A nanobody against UPF0122 protein HG454_002255

The target was UPF0122 protein HG454_002255, from a Clostridiales bacterium.

Target sequence: MEEKIIYYGTLLELYGELLTDKQYSAIDKYYNMDLSLSEIAQEDKITRQAVRDNIKKAEEKLEFFESKLKLYKNFKKEDNIVSKLERNIINLTAKITTLSIDKYEKEKLDNTLKEIIKNVDSLKKI

Starting nanobody, numbered sequentially along its chain: EVQLVESGGGVVQPGGSLRLSCVASRILYGYSSMAWYRQTPGNQRDWLATIYRRRGPSYADSVKGRFTVSRDNAKNTVYLQMNSLRPEDTALYYCRDQLGGYWGQGTLVTVSS

Every structure and effect described here was computed, and none was measured.

Mutant 1. The starting design, as first parent, received R53->Y in CDR2 and Y102->L in CDR3. R53 had formed a salt bridge and a backbone contact with target E13, and Y102 a hydrogen bond to target D79. The pair was predicted to weaken binding greatly. No reliable pose emerged, perhaps because both edits removed groups suited to acidic partners.

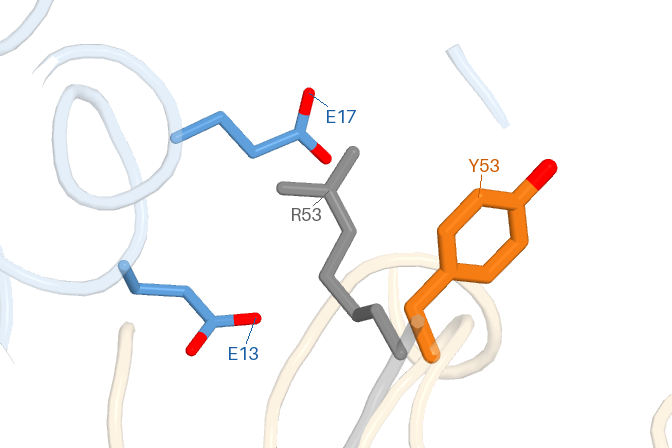
R53->Y near target E13 and E17, with the old side chain gray, the new one orange and target residues blue. Throughout, dashed lines are the polar contacts of just the one model drawn; only those that persist from model to model count as bonds in the text.

Mutant 2. Y29->G, G30->Q and S33->W altered CDR1, and R54->T altered CDR2. Y29 and G30 had lacked steady contacts, S33 had hydrogen-bonded to target E13, and R54 had paired with target E17. Predicted binding weakened sharply, leaving the complex uncertain. Tryptophan may have been too bulky for the serine's place, although any of the edits could have contributed.

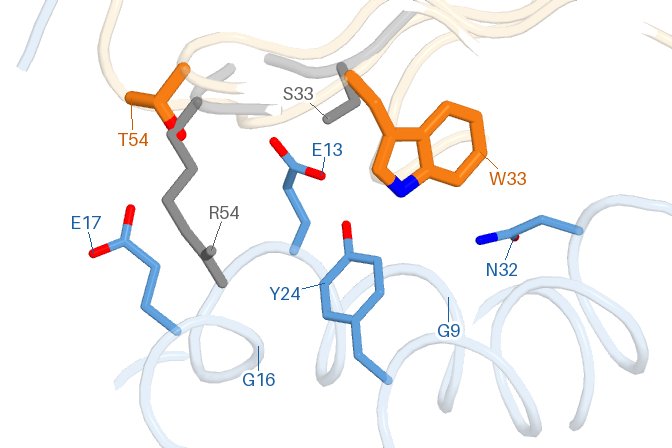
S33->W and R54->T among target G9, E13, G16, E17, Y24 and N32.

Mutant 3. This mutant combined G30->E, R54->Q, S58->N and G101->T. Only R54 had made a substantial contact, its salt bridge to target E17; S58 and G101 had grazed target M33 and I6. The set was predicted to weaken binding severely. Without a dependable pose the cause stayed unclear, but adding negative charge near an acidic surface, or stiffening loops by replacing glycines, might have hurt.

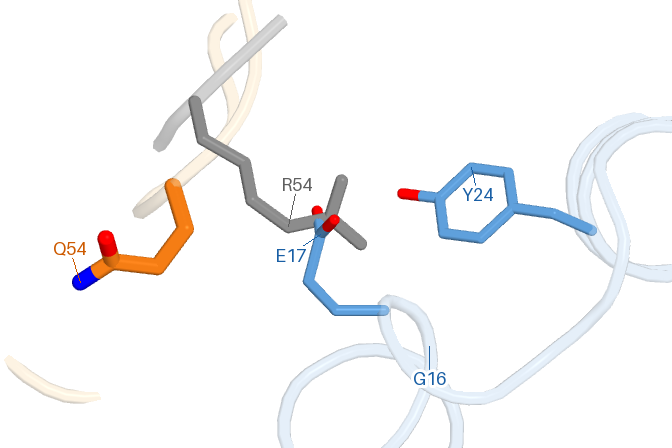
R54->Q beside target G16, E17 and Y24.

Mutant 4. Y29->L replaced a CDR1 residue with no steady partner, and Y102->W replaced the hydrogen-bond donor to target D79. Much weaker binding was predicted, and the nanobody could not be placed with confidence. Tryptophan can also donate a hydrogen bond, but from a different position, so it may not have reproduced the tyrosine's contact. The edit at 29 could equally have mattered.

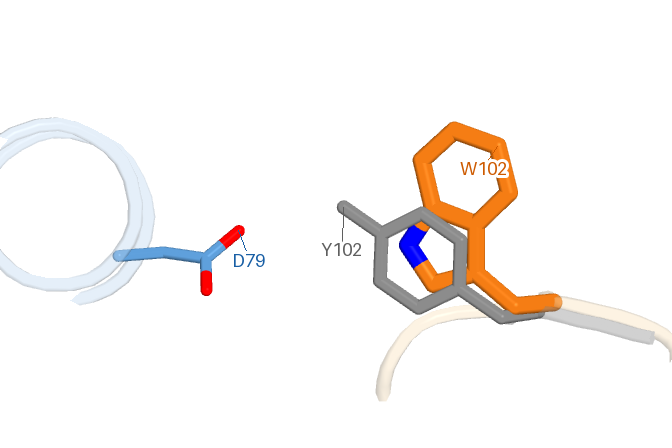
Y102->W beside target D79.

Mutant 5. The edits were L28->W in CDR1 and R54->L in CDR2. L28 had only brushed target F75 and K124, while R54 had both packed and paired with target E17. Together they were predicted to strengthen binding, and this mutant became the parent. W28 lay against target F75, D79, V82 and K124. L54 still packed on E17, and the neighboring binder residue R55 took over the salt bridge. That arginine may have made R54 dispensable, but neither edit could be credited alone.

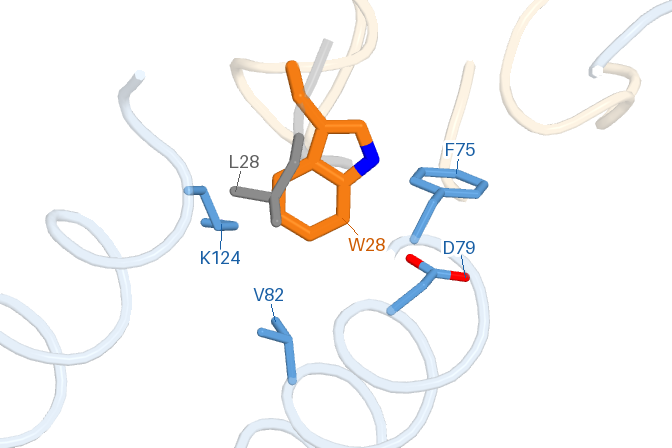
L28->W among target F75, D79, V82 and K124.

Mutant 6. R26->K and S32->G in CDR1 accompanied Y52->E and L54->Y in CDR2. R26 had bridged to target D79 and E86 and contacted S83 and K124; S32 had skimmed target E13. Y52 had hydrogen-bonded to target D28, and L54 had rested on target E17. These edits were predicted to weaken binding drastically. No convincing pose resulted. One suspect was E52, which would have put a negative charge opposite the target's aspartate.

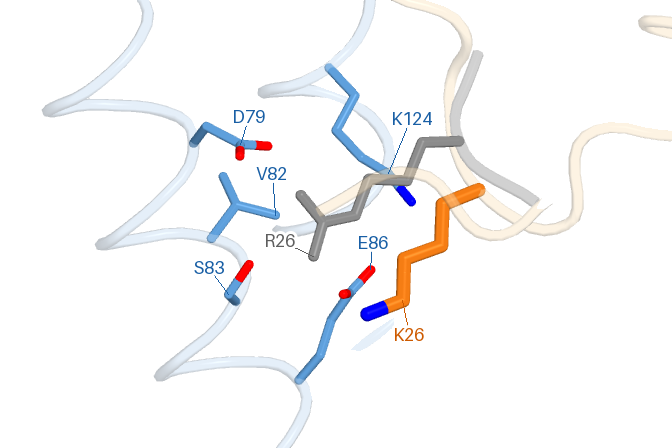
R26->K near target D79, V82, S83, E86 and K124.

Mutant 7. Q98->L was a lone edit in CDR3, where the parent's glutamine had packed on target E13. It was predicted to strengthen binding and was carried forward. L98 packed on both E13 and N32 of the target, suggesting that nonpolar bulk could fit against the carbon portions of these polar side chains. Other contacts shifted too: the backbone hydrogen bond to target T10 passed from binder L99 to G100, and binder R96 gained a salt bridge to target E2.

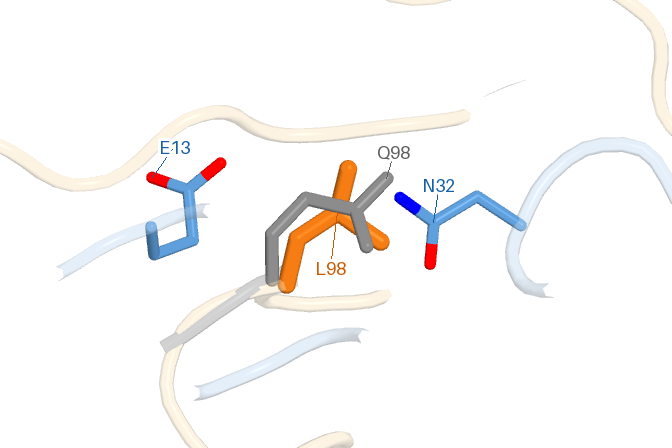
Q98->L with target E13 and N32.

Mutant 8. W28->L restored the original CDR1 residue in place of a ring that had packed on target D79 and V82. Predicted binding was essentially unchanged, and the parent was kept. L28 leaned on target K124 instead. The large ring therefore seemed unnecessary in this background, despite the contacts it had made.

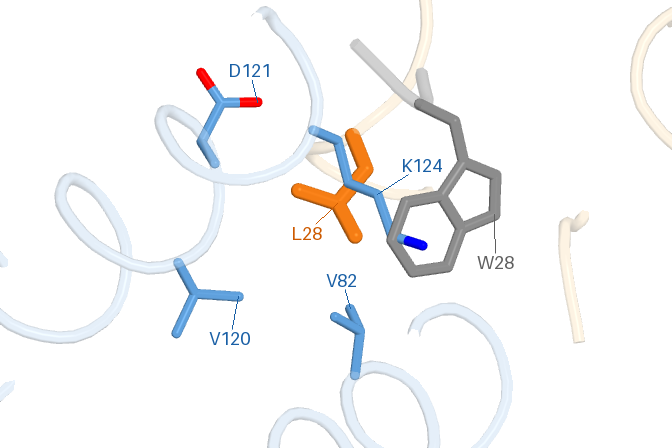
W28->L near target V82, V120, D121 and K124.

Mutant 9. R26->W, W28->L and G30->P changed CDR1, alongside P57->E in CDR2. R26 had formed salt bridges with target D79 and E86, and both it and W28 had touched target V82. G30 and P57 had no steady partners. Binding was predicted to strengthen, making this the new parent. W26 packed on target E86, I89 and V120. L28 met target E78, V82 and L123 and made a backbone-to-backbone hydrogen bond with K125. P30 rested on target K124 and Y29 on target F75, while E57 found no steady partner. CDR1 appeared to have traded charge pairing for a better fit to the nonpolar patch near the target's C-terminus, although the edits' separate shares were unresolved.

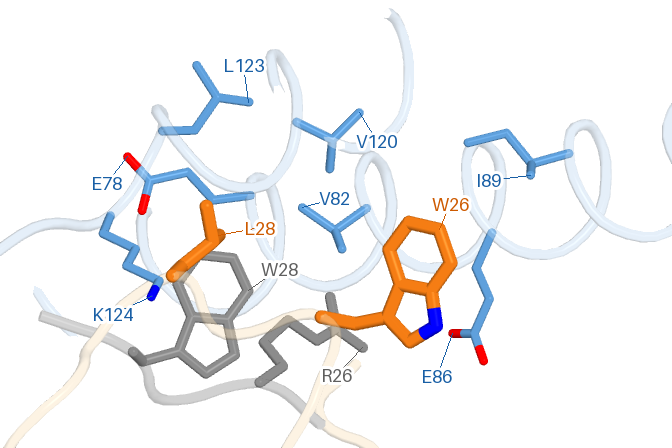
W28->L and R26->W among target E78, V82, E86, I89, V120, L123 and K124.

Mutant 10. Four conservative edits followed: W26->F, L28->I, Y52->F and L54->F. W26 and L28 had covered that C-terminal patch, Y52 had packed on target Y24 and hydrogen-bonded to target D28, and L54 had touched target E17. The predicted weakening was large, with no trustworthy pose. Hydrophobicity alone was evidently insufficient; the smaller ring at 26, altered branching at 28, missing hydroxyl at 52 or extra bulk at 54 could each have contributed.

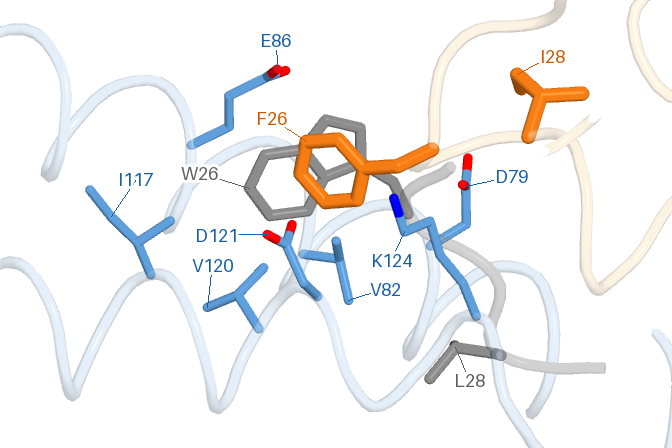
W26->F and L28->I near target D79, V82, E86, I117, V120, D121 and K124.

Mutant 11. I27->V shortened a CDR1 residue lightly touching target D121 and K124. G100->L added a side chain where the CDR3 backbone had bonded to target T10. The pair was predicted to weaken binding. V27 remained peripheral, L100 packed on target F75, and the T10 bond returned to binder L99. Framework residues E1 and Q3 lost contacts with target D79 and E86, so accommodating the leucine may have shifted the nanobody unfavorably.

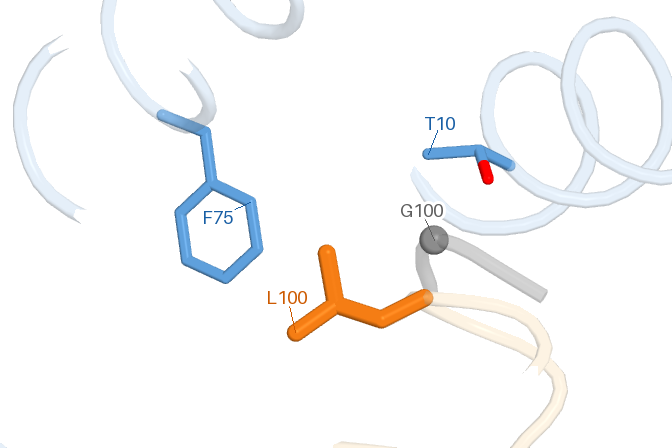
G100->L with target T10 and F75.

Mutant 12. P30->S alone replaced the CDR1 proline that had rested on target K124. Weaker binding was predicted. S30 made no steady contact, and binder E1 and Q3 again lost contacts. Proline probably helped through its packing, by restraining the loop's backbone, or both.

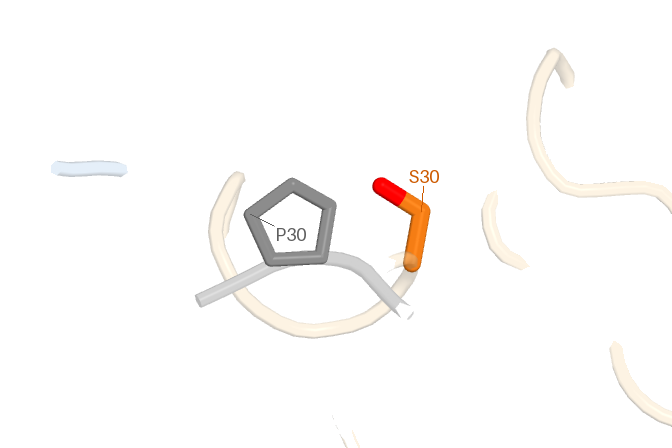
P30->S, with no target residue close enough to be drawn.

Mutant 13. Y102->G removed the CDR3 side chain that had packed on and hydrogen-bonded to target D79. This edit was predicted to weaken binding. G102 had no steady partner, and binder W26 slipped off target I89. New links from binder R53 to target E13 and binder W103 to target E2 apparently did not compensate. This single edit supported a role for the tyrosine that mutants 1 and 4 had only suggested.

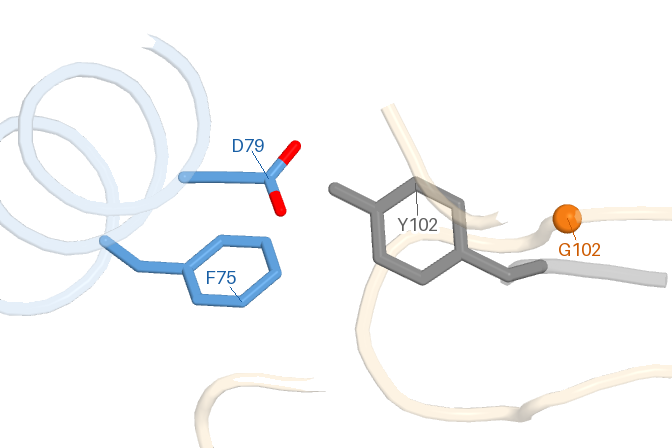
Y102->G near target F75 and D79.

Mutant 14. W26->H and P30->E in CDR1 joined L99->Q and G100->H in CDR3. W26 had packed on target E86, I89 and V120, and P30 on target K124. L99 had lain against target E13, L14 and F75, while G100 had bonded to target T10. Binding was predicted to weaken markedly, and no pose was well supported. Making both loops more polar plausibly spoiled their fit to the target's nonpolar patches.

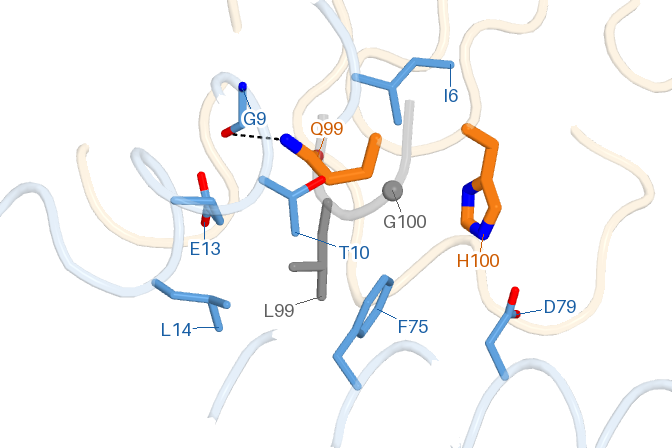
L99->Q and G100->H among target I6, G9, T10, E13, L14, F75 and D79.

Mutant 15. W26->R and L98->Q restored two starting residues. W26 had reached target E86, I89 and V120, and L98 had packed on target N32. The reversions were predicted to weaken binding greatly. R26 regained its salt bridge to E86 but sat near the like charge of target K124. Q98 made only glancing contacts, and binder L28 lost target L123. The salt bridge seemed a poor exchange for the combined loss of packing.

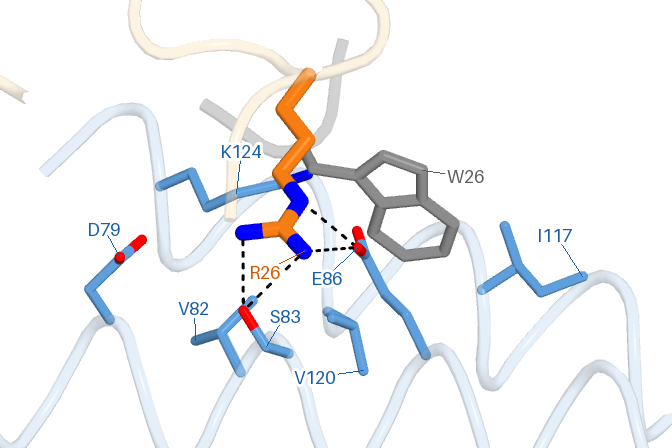
W26->R near target D79, V82, S83, E86, I117, V120 and K124.

Mutant 16. The edits were Y29->R, R55->Y, L98->E and Y102->R. Y29 had packed on target F75 and K125 and hydrogen-bonded to E78, and R55 had bridged to target E17 and D21. L98 and Y102 had contacted target N32 and D79, respectively. Far weaker binding was predicted, with the pose unresolved. Losing the R55 salt bridges or placing E98 near target E13 may have been costly, and the added arginines did not rescue the design.

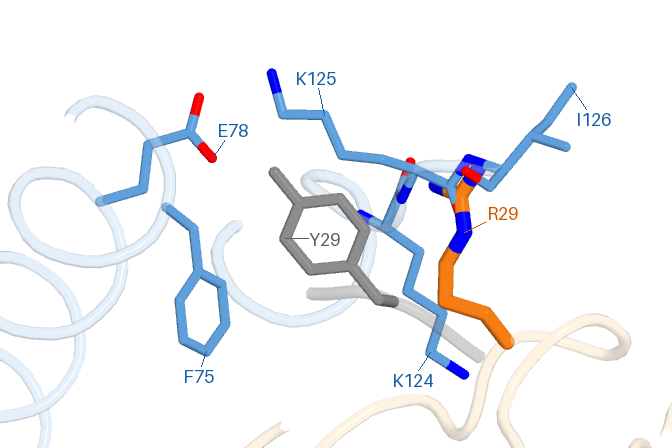
Y29->R near target F75, E78, K124, K125 and I126.

The best design overall was mutant 9, predicted to bind far more strongly than the start, with a confidently modelled interface. It retained R26->W, G30->P, R54->L, P57->E and Q98->L, with position 28 back at leucine.

Final sequence: EVQLVESGGGVVQPGGSLRLSCVASWILYPYSSMAWYRQTPGNQRDWLATIYRLRGESYADSVKGRFTVSRDNAKNTVYLQMNSLRPEDTALYYCRDLLGGYWGQGTLVTVSS

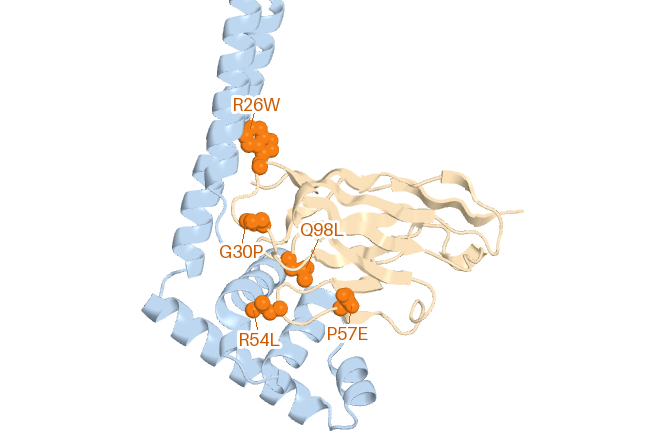
The whole final complex, with the target pale blue, the binder pale orange and side chains differing from the start as orange spheres.

Against this target, the predictions favored close nonpolar packing surrounded by well-placed polar contacts. In CDR1, that meant a large aromatic at 26 and leucine at 28 over target V82, I89, V120 and L123, tyrosine at 29 against target F75, and proline at 30. In CDR3, it meant leucines at 98 and 99 against target N32, E13, L14 and F75, glycine at 100 beside target T10, and tyrosine at 102 for target D79. Single edits supported P30, L98 and Y102; the other preferences rested on grouped edits and modelled contacts.

The target's acidic residues were met by a small hydroxyl at binder position 33 for E13, tyrosine at 52 for D28, and arginine at 55 for E17 and D21, which left room for leucine at 54. Framework Y37 and W47 held target N32 and M33. The predictions argued against trading packing for extra salt bridges, making the nonpolar contacts polar, enlarging G100, or removing the hydrogen-bond donors that faced the target's carboxylates.